# A nanobody against a Trypanosoma autophagy-related protein

On this autophagy-related protein from Trypanosoma, the nanobody covered an exposed strand edge, the face of a neighbouring helix and the adjoining loops. All structures and binding outcomes described here were computed rather than measured.

Target sequence: MPSHYRYQYTRSFAERAKETESARLRYPKHIPILCEPTSAASASTPRDVRLFSTRQQVQRELDCNKFLLPETATVMEFMMALRQRLLLEEGQAVFVFIGNELPPNSACLGDIYARAKDPDGFLYVSYGVENTFG

Starting nanobody: QVQLVESGGGLVQPGGSLRLSCAASGFTFGPTFMGWYRQAPGKQRELVARFYSPSGTSYADSVKGRFTISGDNAKNTVYLQMNSLKPEDTAVYYCNAFSLRPGGVPRMDEYWGQGTQVTVSS

Modelled complex:
């Protein structure tokens, strides 16, 4: 079956593998991450994520799909990098899925990459944005 | 020429206190996150505390309630106040920083200091 990620059906395997091979040669201690919003592969998203998206946030999500992070970084550091890139406001939180699971915040990206990287060399991540009430 | 310079390590008796400092310089985009790791002889390096500006802090379970991380954004400096020290806290303490380079493919880079020795012994 096709993947959940739009990038995999808009780019050939050879193109994607060349991207990660080049990135790993230039930055051998970085993890190439391809991330998409949870709605990127389907219309199904948690209602709270959709209710608080603005036009500007939707545009930033469309522009932000690749990262290079150190293999020593944790999921928490990636979520904060993603938060910074998306310009999220106070009261908004980001959450990430790798596979069908929410990884622990303390999990090391290098360890996740070793077990969960795609054959094309990307670590695929889906994310959502949730409004938090305090 | 990014530099992380630790200071404040030393010898202290059990129950004592130390304050570690780490000054960061040479960042074009400034550090996004700073923190402290430690490594005891024969053991793996472990996270001790992380300072997430402006969000907050996190701590290893083994130091919660005894250690406090804080930051001075004007000086690009983080501090680790270490109270109620135990022999198990003996280690080299390393300052660590991450910086996110903006661009089409943002790249986060990681930097380490050279470490400062903390020894807790009677």
């Amino acid at each position: 079956m096709p993947s959940h990620y739009r990038y995999q059906y808009t780019r050939s395997f050879a193109e994607r593998a060349k991207e990660t091979e080049s990135a790993r040669l230039r930055y051998p201690k970085h993890i190439p991450i391809l991330c998409e919003p949870t709605s990127a592969a389907s219309a199904s998203t948690p209602r709270d994520v959709r209710l608080f998206s603005t036009r500007q946030q939707v545009q930033r999500e469309l522009d932000c799909n690749k990262f290079l992070l150190p293999e020593t970084a944790t999921v928490m550091e990636f979520m904060m990098a993603l938060r910074q890139r998306l310009l999220l406001e106070e009261g908004q939180a980001v959450f990430v899925f790798i596979g069908n699971e929410l990884p622990p915040n303390s999990a090391c990206l290098g360890d996740i990459y070793a077990r969960a990287k795609d054959p094309d060399g990307f670590l695929y991540v889906s994310y959502g944005v949730e409004n938090t009430f305090g | 020429q990014v530099q992380l310079v630790e200071s404040g390590g030393g010898l202290v008796q059990p129950g004592g206190s130390l304050r570690l400092s780490c000054a960061a310089s040479g960042f074009t985009f400034g550090p996004t996150f700073m923190g402290w790791y430690r490594q005891a002889p024969g053991k793996q390096r472990e996270l001790v505390a992380r300072f997430y500006s402006p969000s907050g802090t996190s701590y290893a379970d083994s130091v919660k309630g005894r250690f406090t991380i804080s930051g001075d954004n004007a000086k690009n400096t983080v501090y680790l106040q270490m109270n109620s020290l135990k022999p198990e806290d003996t280690a080299v303490y390393y300052c660590n920083a991450f910086s996110l380079r903006p661009g089409g493919v943002p790249r986060m880079d990681e930097y380490w200091g050279q470490g400062t020795q903390v020894t807790v012994s009677s």

Residues are numbered sequentially along each chain, without an antibody scheme. The binder's CDR3 ran along the strand, with Pro106 and Met108 making backbone hydrogen bonds to target Leu68. On the helix, binder Phe33, Arg50 and Tyr52 gathered around target Glu77.

## CDR3 along the strand edge

The first mutant carried G104P, at a CDR3 glycine with no steady target contact. Predicted binding rose, and this became the current lead. The proline only grazed target Lys66 and Arg85, so I suspect it helped by stiffening the loop.

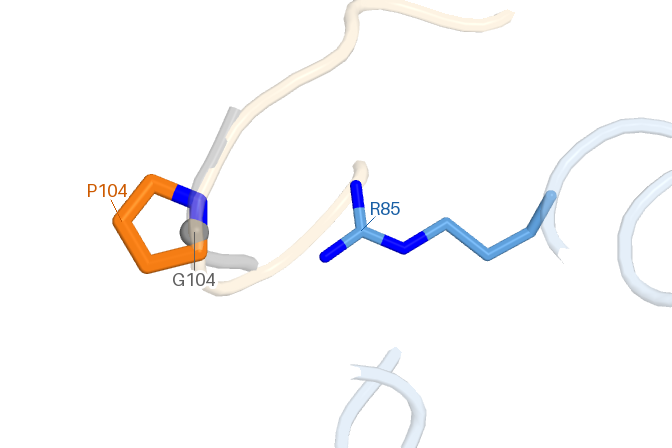
G104P near target Arg85, with the old side chain gray, the new one orange and target residues blue. These views use one predicted model apiece and draw its polar contacts as dashes; the description keeps to bonds found in a majority of the models.

S55A/F98K/M108N changed a CDR2 serine with no steady contact, a phenylalanine lying against target Pro70, Ala73 and Glu77, and a methionine resting on target Leu69 and Pro70. The predicted interface was far worse than the current lead's. No reliable binding arrangement emerged. Making both side chains around target Pro70 polar is a plausible cause, though no substitution was tested alone.

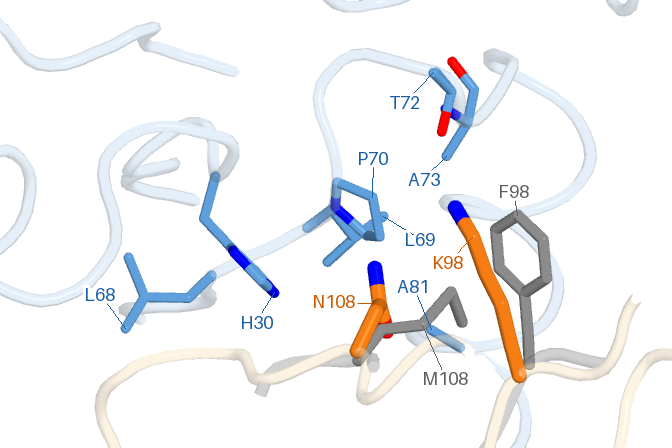
M108N and F98K laid onto the earlier pose, around target Leu68, Leu69, Pro70 and Ala73.

V105T altered a valine that lay across target Lys66, Phe67 and Leu68. It loosened the modelled grip. Threonine touched the same residues, although binder Phe98 lost contact with target Glu77. The two side chains are similar in shape, so the cost may have come from placing a hydroxyl on a largely nonpolar patch.

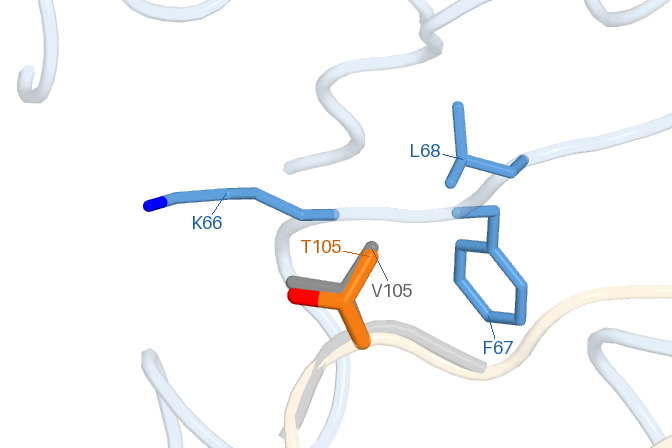
V105T beside target Lys66, Phe67 and Leu68.

## Across the helix and strand

L100F enlarged a CDR3 leucine that sat on target Ala81 and Gln84. Recognition was predicted to deteriorate. The ring kept Ala81 but traded Gln84 for Phe67 and Arg85, while binder Arg50 added packing against target Glu77. These contacts do not explain the loss.

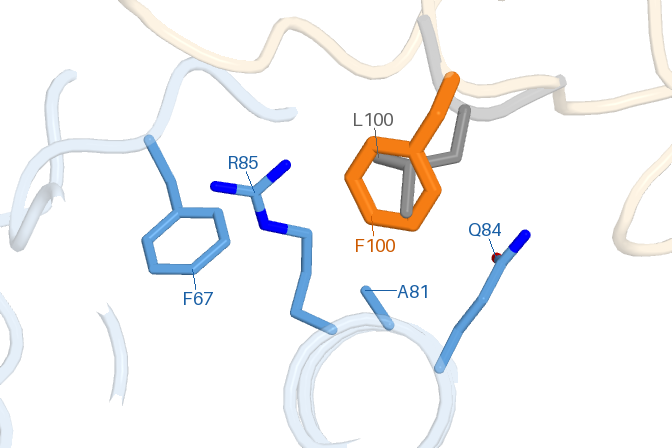
L100F among target Phe67, Ala81, Gln84 and Arg85.

R50Y/P104N/R107Y replaced the arginine salt-bridged to target Glu77, the lightly touching proline, and an arginine that hydrogen-bonded to target Tyr27 and leaned on Tyr27, His30 and Leu68. Computed binding trailed far behind the current lead's. The mutant could not be placed with confidence. Losing the charge opposite Glu77 may have mattered, but the three effects cannot be separated.

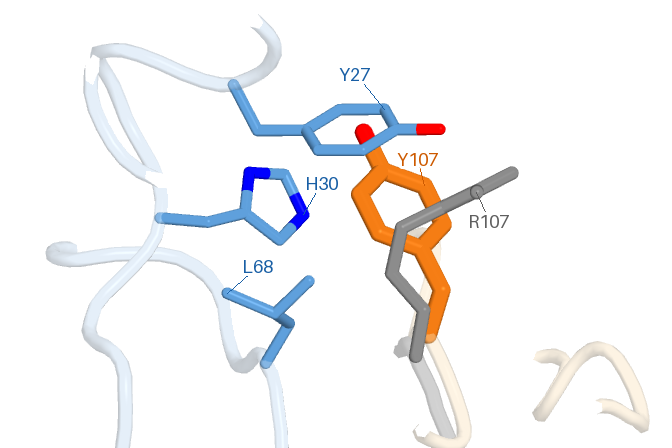
R107Y with target Tyr27, His30 and Leu68.

In Y52F/V105I/E110N, the original tyrosine touched target Met76, Glu77 and Met80 and hydrogen-bonded to Glu77. The valine covered target Lys66 through Leu68, and the glutamate hydrogen-bonded to target Thr72. Predicted affinity went down. Binder Phe52 retained only target Met80, and both hydrogen bonds disappeared. Binder Ile105 kept the valine's partners, while Leu100 and Pro106 lost some packing. The missing polar contacts are reasonable suspects.

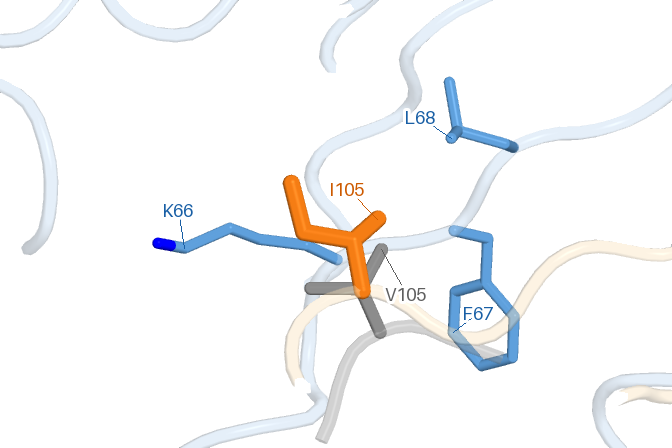
V105I beside target Lys66, Phe67 and Leu68.

F33L/F98L/L100F redistributed the aromatic rings. Binder Phe33 had rested on target Glu77 and Met80, Phe98 on target Pro70, Ala73 and Glu77, and Leu100 on target Ala81 and Gln84. Predicted binding dropped sharply, and no dependable pose remained. L100F alone had cost less, suggesting that removing one or both original rings added to the damage.

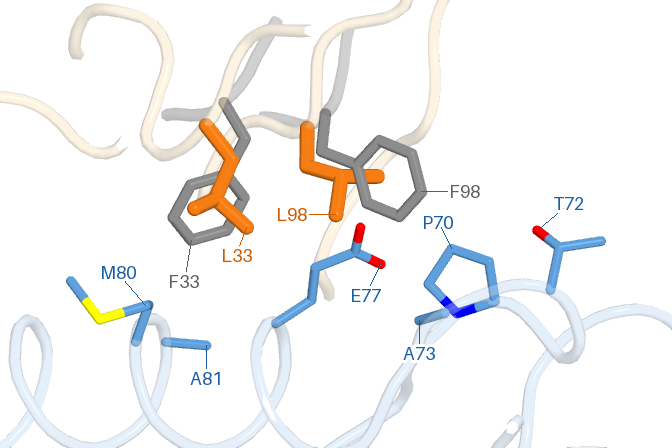
F98L and F33L near target Pro70, Ala73, Glu77 and Met80.

F33K/P106N/R107V changed the phenylalanine on target Glu77 and Met80, the proline on target Phe67 and Arg85, and the arginine on target Tyr27, His30 and Leu68. The predicted interface was better, and all three substitutions joined G104P in the current lead.

Binder Asn106 preserved the proline's contacts and added hydrogen bonds to target Arg85 and the backbone of Cys64 and Lys66. Unlike proline, asparagine has a backbone NH and a side-chain amide to offer, which probably suited the strand edge. Lys33 stayed against target Glu77, and Val107 against target Tyr27 and Leu68. Elsewhere, binder Phe29, Leu100 and Arg101 picked up target Gln84, Phe67 and Tyr27 respectively, while Asp109 lost its hydrogen bond to target His30. This mutant alone could not apportion the credit.

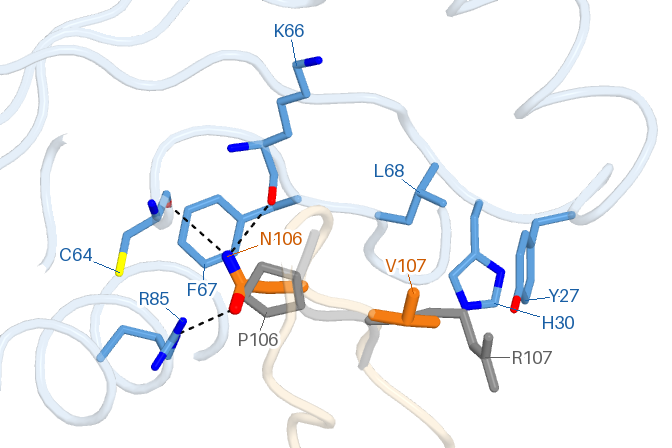
P106N and R107V with target Tyr27, Cys64, Lys66, Phe67, Leu68 and Arg85.

N106K replaced that asparagine, with its hydrogen bonds to target Cys64, Lys66, Leu68 and Arg85. The modelled grip loosened greatly, leaving no trustworthy pose. Lysine's side chain cannot accept hydrogen bonds as an amide does, and its charge may have repelled Arg85.

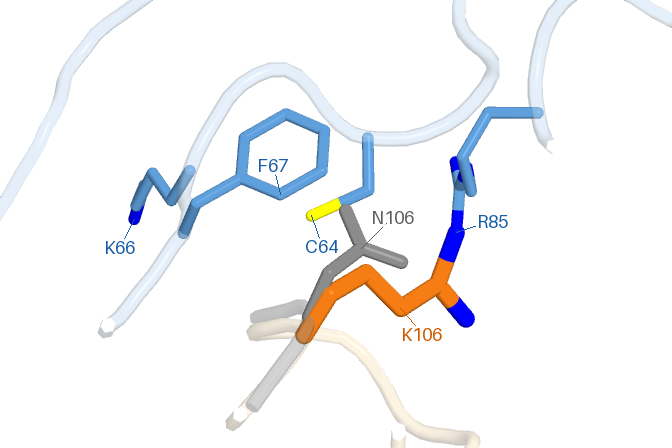
N106K near target Cys64, Lys66, Phe67 and Arg85.

## Around Met80, Gln84 and Arg85 of the target

S53D put a charge on a CDR2 position that just brushed target Met80. Recognition was predicted to continue about unaltered, and the current lead was kept. Aspartate made the same marginal contact, probably too peripheral to matter, although binder Arg101 lost its hydrogen bond to target Tyr27.

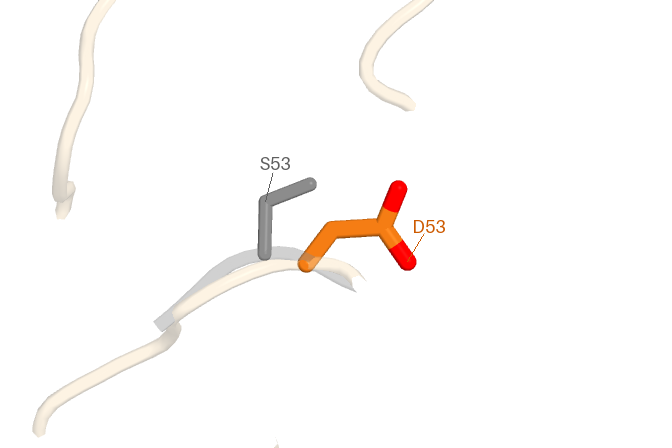
S53D, with no target residue close enough to be drawn.

F29W enlarged a CDR1 ring that rested on target Gln84. Computed binding resembled the current lead's, and the substitution was not carried forward. Tryptophan only skimmed Gln84, suggesting that this contact contributed little.

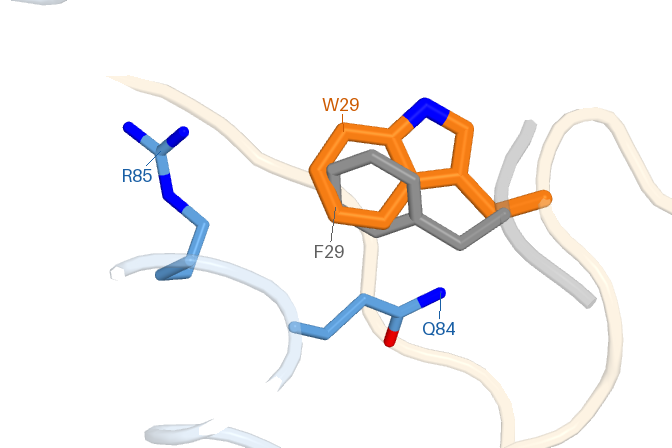
F29W near target Gln84 and Arg85.

N106P restored the original proline in place of the asparagine bonded to the target's strand edge and Arg85. Predicted affinity went down. Proline kept the packing on target Phe67 and Arg85 and the backbone bond to Leu68, but the other hydrogen bonds vanished, and binder Leu100 left Phe67. This reversal isolated a benefit of Asn106, most likely its hydrogen bonding.

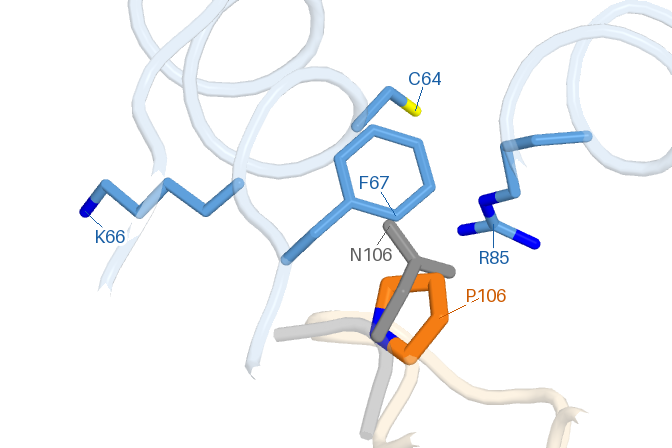
N106P near target Cys64, Lys66, Phe67 and Arg85.

## CDR1 on the helix face

T32D changed a threonine lying against target Met80. Predicted binding fell steeply. The nanobody shifted, with Asp32 forming a salt bridge to target Arg26. Binder Phe29 lost target Gln84, while Lys33 lost its packing and Tyr52 its hydrogen bond with target Glu77. A carboxylate was probably unwelcome beside nonpolar Met80 and acidic Glu77.

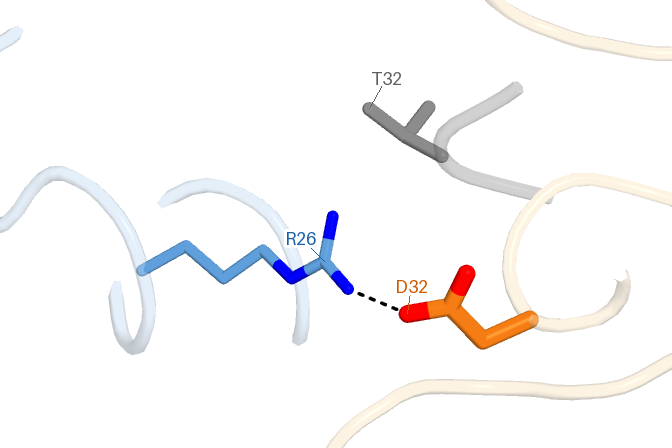
T32D with target Arg26, the earlier binder laid onto the new pose.

T32V gave the same threonine on target Met80 a methyl in place of its hydroxyl. The predicted interface improved, making this the current lead. Valine touched target Glu77 and Ala81 as well as Met80. A preference for a small nonpolar side chain would explain both results at this position.

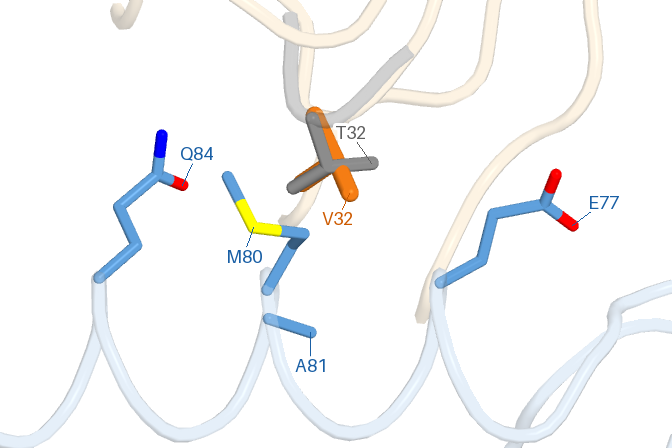
T32V among target Glu77, Met80, Ala81 and Gln84.

K33P replaced the neighbouring lysine, which lay against target Glu77. It weakened the modelled grip. Proline still touched Glu77, and binder Asn106 regained a hydrogen bond to the backbone of target Cys64. However, binder Gly30 lost its backbone bond to target Gln84, and Val32 lost target Glu77 and Ala81. Proline may have bent CDR1 away from the helix.

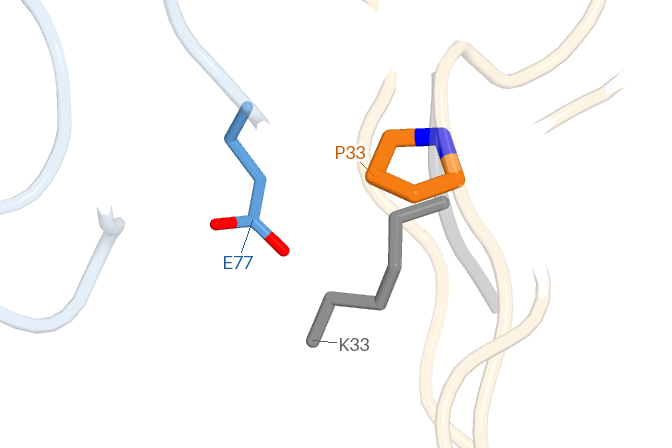
K33P beside target Glu77.

## The whole interface

The best design carried T32V/F33K/G104P/P106N/R107V. Its interface was modelled with confidence, and it was predicted to bind far better than the starting nanobody.

Final sequence: QVQLVESGGGLVQPGGSLRLSCAASGFTFGPVKMGWYRQAPGKQRELVARFYSPSGTSYADSVKGRFTISGDNAKNTVYLQMNSLKPEDTAVYYCNAFSLRPGPVNVMDEYWGQGTQVTVSS

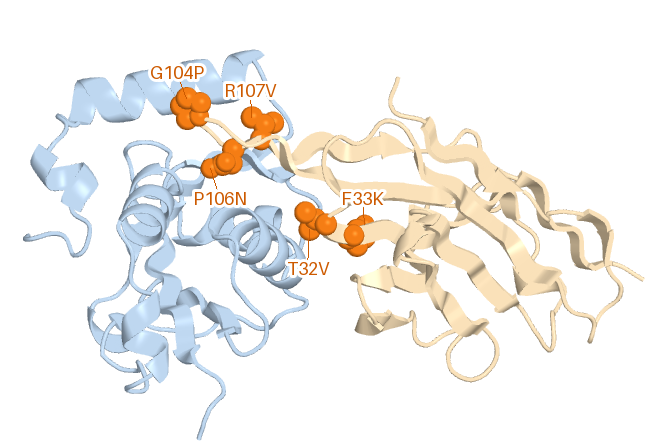
The final complex, with the target pale blue, the binder pale orange and side chains that differ from the start as orange spheres.

Along the target's strand, the predictions favored a CDR3 paired backbone to backbone with Lys66 and Leu68. On the binder, that meant asparagine at 106, supported by proline at 104 and valine at 105. Against the helix, they favored valine at binder position 32 and leucine over phenylalanine at 100. Combined substitutions suggested, less directly, keeping binder Phe98 and Met108 as nonpolar cover for target Pro70, and Arg50 and Tyr52 as polar partners for target Glu77. Binder Lys33 and Val107 were compatible with this arrangement, but their separate advantages over the starting residues were not established.

The predictions disfavored aspartate at binder position 32, proline at 33, threonine at 105, and lysine or proline at 106. The substitutions tried at the peripheral positions 29 and 53 made little predicted difference.